Student: Let's begin with the surface the binder covers: a patch where helix, strand and loop meet on a thioredoxin domain-containing protein from Aquificaceae. The binder is a nanobody, and I count residues along each chain as shown, not by an antibody scheme.
Target sequence: MWEGFEELTDKDIYDRAISGDKPAVVIFIKPEDPENERWFSLFSRLQRLYGDKVNFFYMDTSKTTSYQDLGIFVFPTVLYFRDTMELDRHDYFPSEEEVERSIRRLLRL
Starting binder: QVQLVESGGRLVQTGGSLRLSCAASGDTDSILLIGWFRQAPGKEREFVAAIRWGSGITYYADSVAGRFTISRDNAKNTVALQMNSLKPEDTAIYYCAAKVRDPSRPLFSYWGQGTQVTVSS
What does the starting binder touch there?

Tutor: Target D69 and L70 sit on a helix, G71 and F73 on the loop after it, F81, E86 and R89 on strands, and D91 on a loop. So the patch is greasy in the middle, with charges around it. On the binder, framework R45 pairs with D69, and F47 packs on Q68 and F73. In CDR2, A50 and Y59 rest on F73 while R52 pairs with D91. CDR3 supplies K99, P103, P106, L107 and F108, and CDR1 adds L33 against G71. All of this, structures and outcomes alike, is computed; no assay stands behind it.

Student: The first round joins three CDR3 changes, P103I/S104L/F108L. P103 shares a backbone hydrogen bond with target E86, S104 only grazes T84 and M85, and F108 has a backbone bond to D69 and packs on D69 and F73. Does this variant enhance binding to the target?

Tutor: No, it is predicted to reduce binding, and by a lot, so the starting design remains the reference. The model offers no trustworthy placement for the new side chains. Leucine at 108 is still greasy but lacks the aromatic ring that faced F73, which may contribute; the three changes can't be separated.

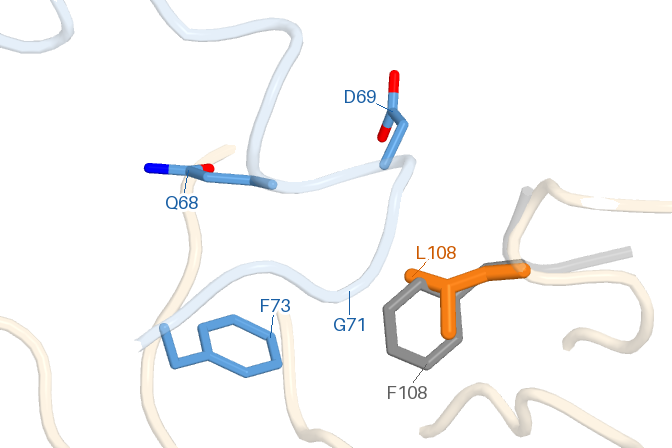
Close-up of F108L near target Q68, D69, G71 and F73, with the old side chain gray, the new one orange and the target's residues blue. The close-ups each come from a single predicted structure, whose polar contacts are dashed; the text goes by what most predictions agree on, which may be fewer bonds.

Student: Next is P103V alone, at the position bonded through its backbone to E86. Before I put it on the order sheet, tell me: does it hurt binding?

Tutor: Yes, predicted binding suffers, though less drastically than in the previous round. The reference stays. No reliable pose comes with it, and since valine is also nonpolar and of similar size, simple side-chain chemistry doesn't explain the loss.

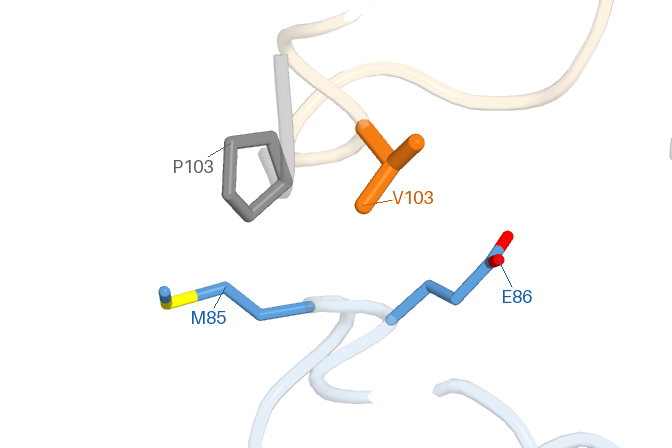
P103V laid onto the earlier design's pose, beside target M85 and E86.

Student: Now L33M/S104I/P106N. L33 packs on G71, S104 grazes T84 and M85, and P106 packs on F81. Would you classify it as affinity-enhancing, affinity-reducing or neutral?

Tutor: Affinity-reducing, strongly so by prediction, and the reference is unchanged. The new contacts can't be read with confidence. One plausible factor is N106, which puts a polar group where P106 met greasy F81, but the other two changes could share the blame.

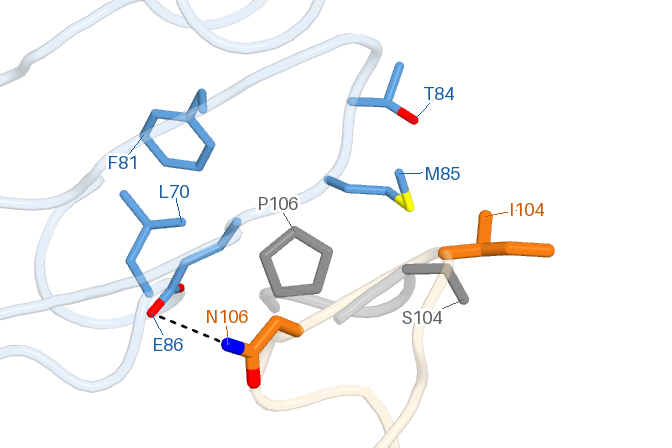
Close-up of P106N and S104I, with target L70, F81, T84, M85 and E86.

Student: The next round is P103E/S104R/F108Y: the E86 partner, the T84 and M85 neighbour, and the residue on D69 and F73. Explain how it changes binding.

Tutor: It badly erodes predicted binding, so we keep the reference. The pose is too uncertain to list contacts. Tyrosine keeps a ring at 108, so aromaticity alone doesn't rescue this set; E103 would bring a negative charge near negative E86, a likely handicap.

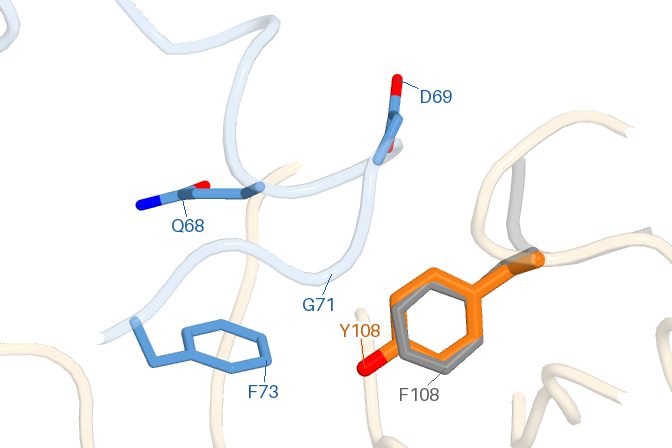
F108Y laid onto the earlier design's pose, near target Q68, D69, G71 and F73.

Student: Then R52G/L107F/F108N. R52 forms a salt bridge with D91, L107 packs on D69 and L70, and F108 holds D69 and F73. Can you summarise the binding consequence?

Tutor: Much reduced binding, according to the prediction; the reference stands. Again the model can't settle the new arrangement. Glycine has no charge to offer D91, and asparagine no ring for F73, so either could cost binding. L107F can't be judged in this company.

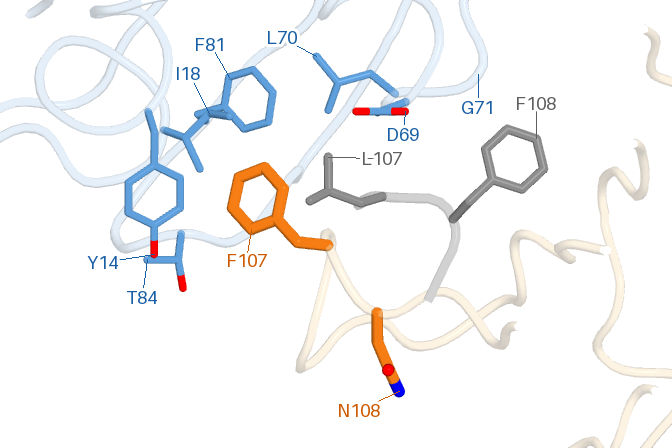
L107F and F108N laid onto the earlier design's pose, around target Y14, I18, D69, L70, G71, F81 and T84.

Student: P103L/S104R/P106F comes next, touching the E86 bond, the graze on T84 and M85, and the packing on F81. Does it enhance binding?

Tutor: No, the prediction is a large reduction, and the reference holds. There is no dependable pose. All three newcomers are bulkier than what they replace, so crowding is a reasonable guess, though not a demonstrated one.

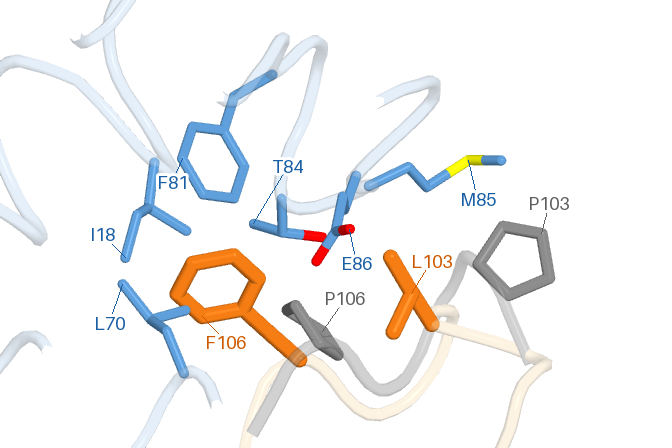
P106F and P103L laid onto the earlier design's pose, near target I18, L70, F81, T84, M85 and E86.

Student: Now a single CDR1 change, L32D. L32 has no steady contact with the target. Does it hurt binding?

Tutor: No, it actually helps, and the predicted gain is large. L32D becomes the new reference. D32 doesn't touch the target either, and the model even loses two salt bridges, R52 with D91 and K99 with E86. The contacts therefore don't explain the gain. Perhaps a charged residue simply suits that spot better than a greasy one.

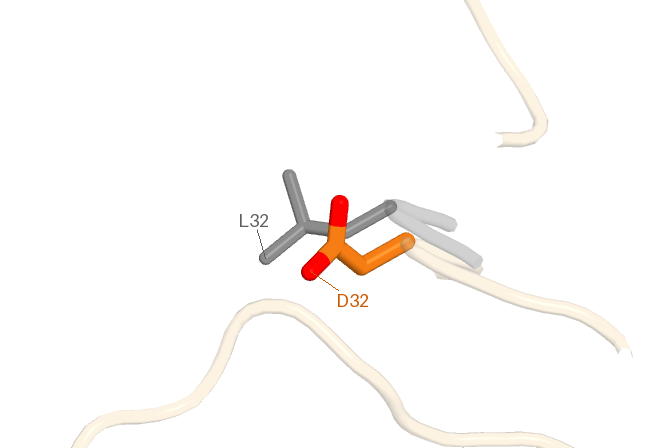
Close-up of L32D, where no target residue is close enough to be drawn.

Student: On that reference, A50S/Y59G/P106Y. A50 and Y59 both pack on F73, and P106 on F81. Enhancing, reducing or neutral?

Tutor: Affinity-reducing, with a steep predicted drop, so L32D stays the reference. The new side chains have no confident placement. Y59G removes a whole aromatic side chain from F73, which is a likely cost, but the round doesn't isolate it.

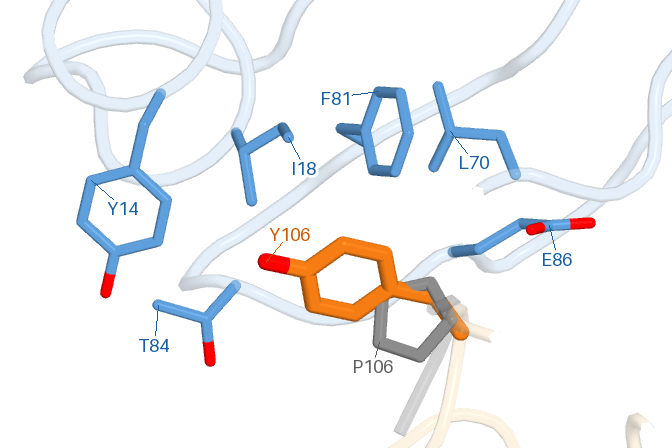
Close-up of P106Y, with target Y14, I18, L70, F81, T84 and E86.

Student: L33Q/P103R/P106Q, then. L33 now packs on G71 and F73, P103 keeps its backbone bond to E86, and P106 sits on F81. How does this change binding?

Tutor: It sharply weakens binding in the prediction, and the reference is kept. The pose is unclear. Arginine at 103 might have been expected to like negative E86, yet the set still fails; the two glutamines put polar groups against greasy neighbours, which may outweigh it.

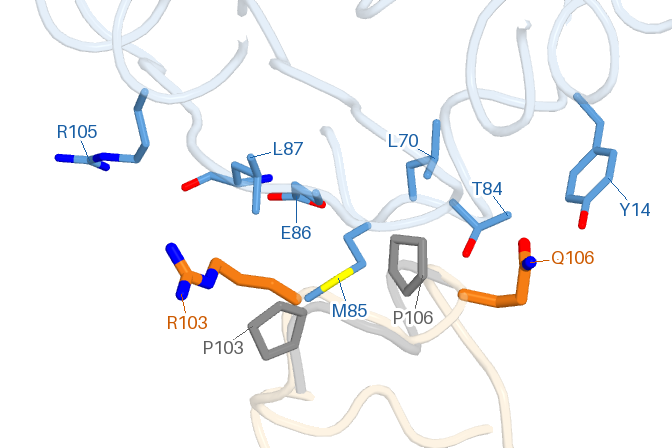
P106Q and P103R laid onto the earlier design's pose, near target Y14, L70, T84, M85, E86, L87 and R105.

Student: What about Y59Q/K99E/F108I? Y59 packs on F73. K99 packs on L70 and G71, with the like charge of R89 close by. F108 bonds to D69 and packs on D69 and F73. What is the consequence for binding?

Tutor: Greatly reduced binding is predicted, so the reference doesn't move. No contacts can be assigned with confidence. E99 would remove the like-charge clash with R89, so that isn't an obvious fault; losing two aromatic rings near F73 is the simpler suspicion.

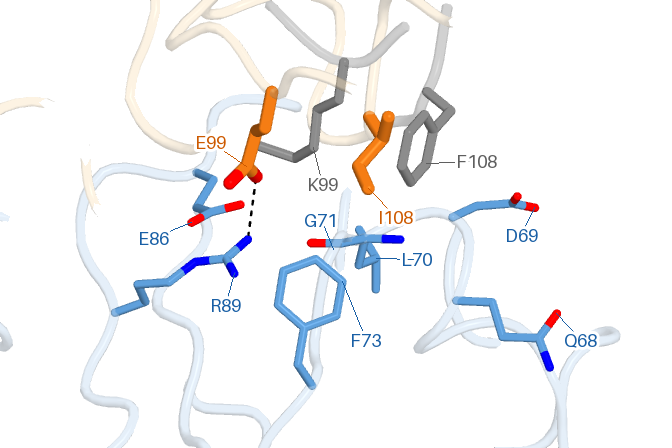
Close-up of K99E and F108I, with target Q68, D69, L70, G71, F73, E86 and R89.

Student: Y59P/P106T/L107I changes the residue on F73, the one on F81, and the one on D69 and L70. Does it enhance binding?

Tutor: No, it is predicted to reduce binding severely, and the reference remains. This time the pose is readable. P59 still packs on F73, I107 still covers D69 and L70, and T106 reaches L70, F81 and E86, with a hydrogen bond to E86. P103 gains M85, but K99 loses G71 and R52 comes near like-charged R89. Contact alone is evidently not enough; the missing ring at 59 may matter.

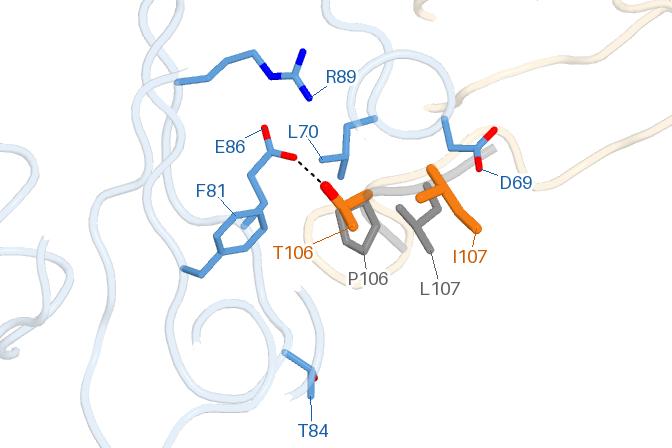
Close-up of P106T and L107I, with target D69, L70, F81, T84, E86 and R89.

Student: Next, G56D/I57V/L107F. G56 and I57, in CDR2, have no steady target contact; L107 packs on D69 and L70. Does this one hurt binding?

Tutor: No, predicted binding improves, and this triple becomes the new reference on top of L32D. D56 and V57 still don't touch the target. F107 keeps D69 and L70 and adds Y14 and I18, P103 gains M85, and K99 loses G71. A larger aromatic side chain plausibly covers more of that greasy helix face, though the CDR2 changes may contribute.

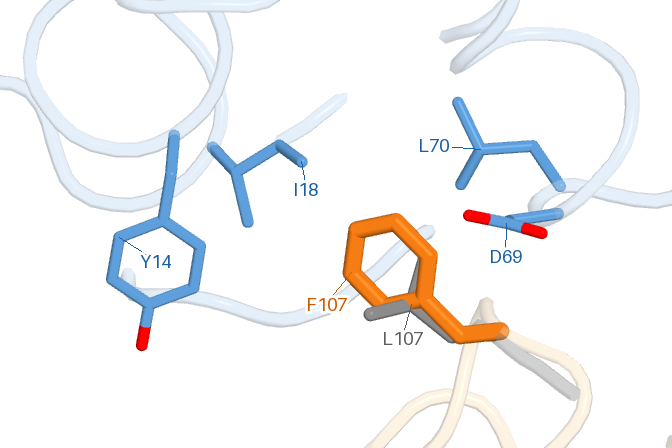
Close-up of L107F, with target Y14, I18, D69 and L70.

Student: Y59L by itself: it replaces the tyrosine that packs on F73 with another greasy residue. Enhancing, reducing or neutral?

Tutor: Affinity-reducing, and the predicted loss is large, so the reference stays. L59 still packs on F73, and K99 even regains G71. With only one change made, the loss belongs to this position: leucine lacks tyrosine's ring and hydroxyl, and F73 probably favours the ring.

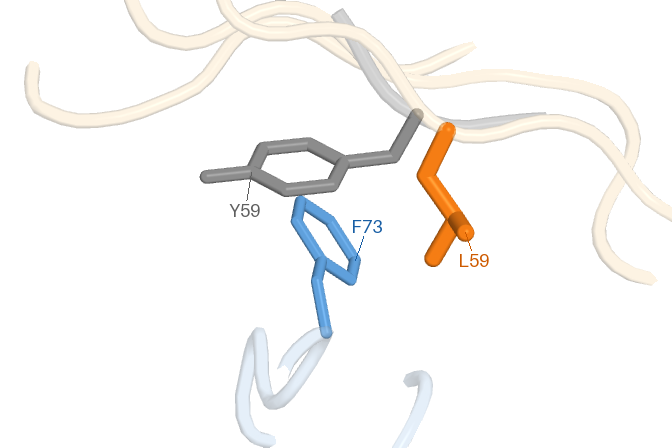
Close-up of Y59L beside target F73.

Student: S55D/R101K/P106V is next. S55 and R101 have no steady target contact, while P106 now packs on L70, F81 and E86. How does binding change?

Tutor: The prediction is a boost, and this set becomes the new reference. D55 and K101 remain off the target. V106 keeps the old contacts and adds I18 and M85, while Y59 adds V74. A compact, nonpolar valine suits those greasy neighbours, but the round can't prove that it alone earns the gain.

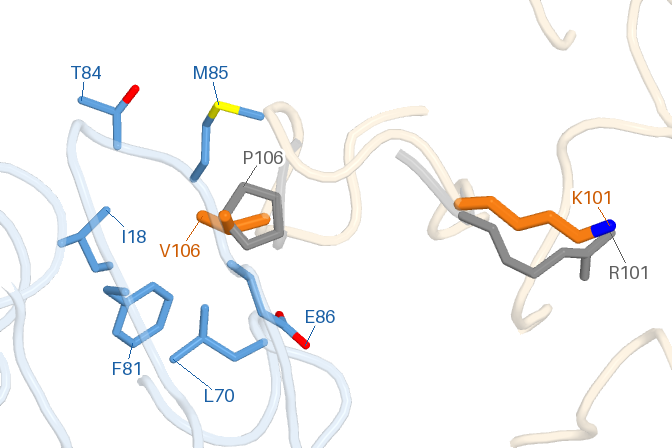
Close-up of P106V and R101K, with target I18, L70, F81, T84, M85 and E86.

Student: Now A50K, a single change to the small residue resting on F73. What does it do to binding?

Tutor: Much reduced binding, the prediction says; the reference is kept. The model can't place K50 reliably. A long, charged side chain replacing a small, nonpolar one near F73 is a likely reason.

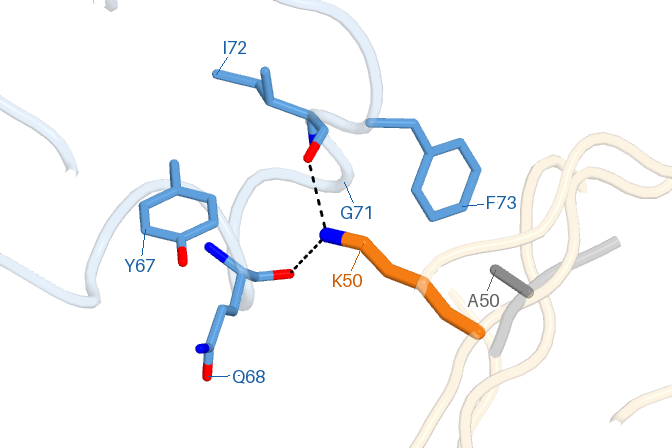
Close-up of A50K, with target Y67, Q68, G71, I72 and F73.

Student: And R52K/Y59H/P103G? In the reference, R52 pairs with D91, Y59 packs on F73 and V74, and P103 packs on M85 and shares its backbone bond with E86. Does it enhance binding?

Tutor: No, a large reduction is predicted, and the reference stands. K52 makes no steady contact despite keeping the positive charge, H59 holds F73 but not V74, and G103 keeps the E86 bond but loses M85. Smaller side chains giving up contact fits the result, without saying which change costs most.

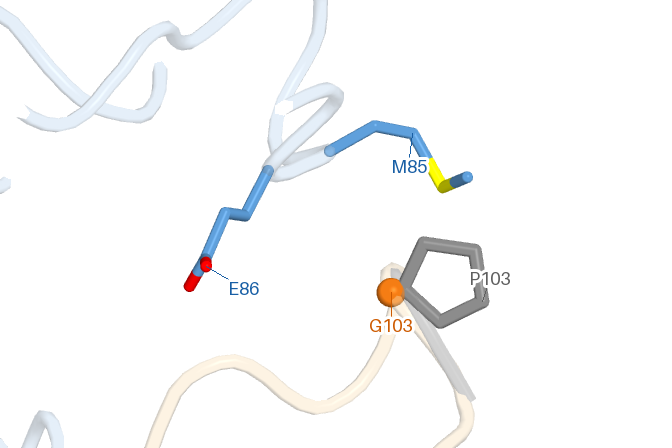
Close-up of P103G, with target M85 and E86.

Student: So where does that leave the best design?

Tutor: It is the reference from the S55D/R101K/P106V round, which also carries L32D and G56D/I57V/L107F. It is predicted to bind far better than the start.
Final binder: QVQLVESGGRLVQTGGSLRLSCAASGDTDSIDLIGWFRQAPGKEREFVAAIRWGDDVTYYADSVAGRFTISRDNAKNTVALQMNSLKPEDTAIYYCAAKVKDPSRVFFSYWGQGTQVTVSS

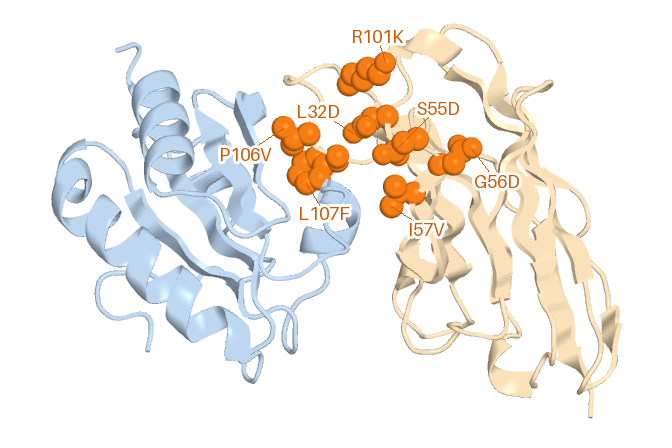
The whole final complex, target pale blue and binder pale orange, with the side chains that differ from the start as orange spheres.

Student: What does this target want from a binder, then?

Tutor: The predictions favor an aromatic side chain at 59 over F73; leucine alone there is costly, and histidine, though aromatic, sits in a losing set. They favor a small residue at 50, not lysine. Keep P103: valine alone weakens predicted binding, and no other replacement appears in a winning set.

At 107, phenylalanine looks good over Y14, I18, D69 and L70, although it also appears in a losing set. At 106, valine suits the greasy pocket of I18, L70, F81 and M85; larger or polar replacements all sit in losing sets. Both gains came with other changes, so hold them loosely. F108 is best left alone, as leucine, isoleucine, tyrosine and asparagine all come in losing combinations.

For charge, keep R52 facing D91 and R45 facing D69, though R45 was never varied. K99 remains an open question. Finally, look beyond the contacts: L32D alone brings a large predicted gain without touching the target. Avoid stripping the ring from 59, putting a long charge at 50, or judging a change by its contact count alone.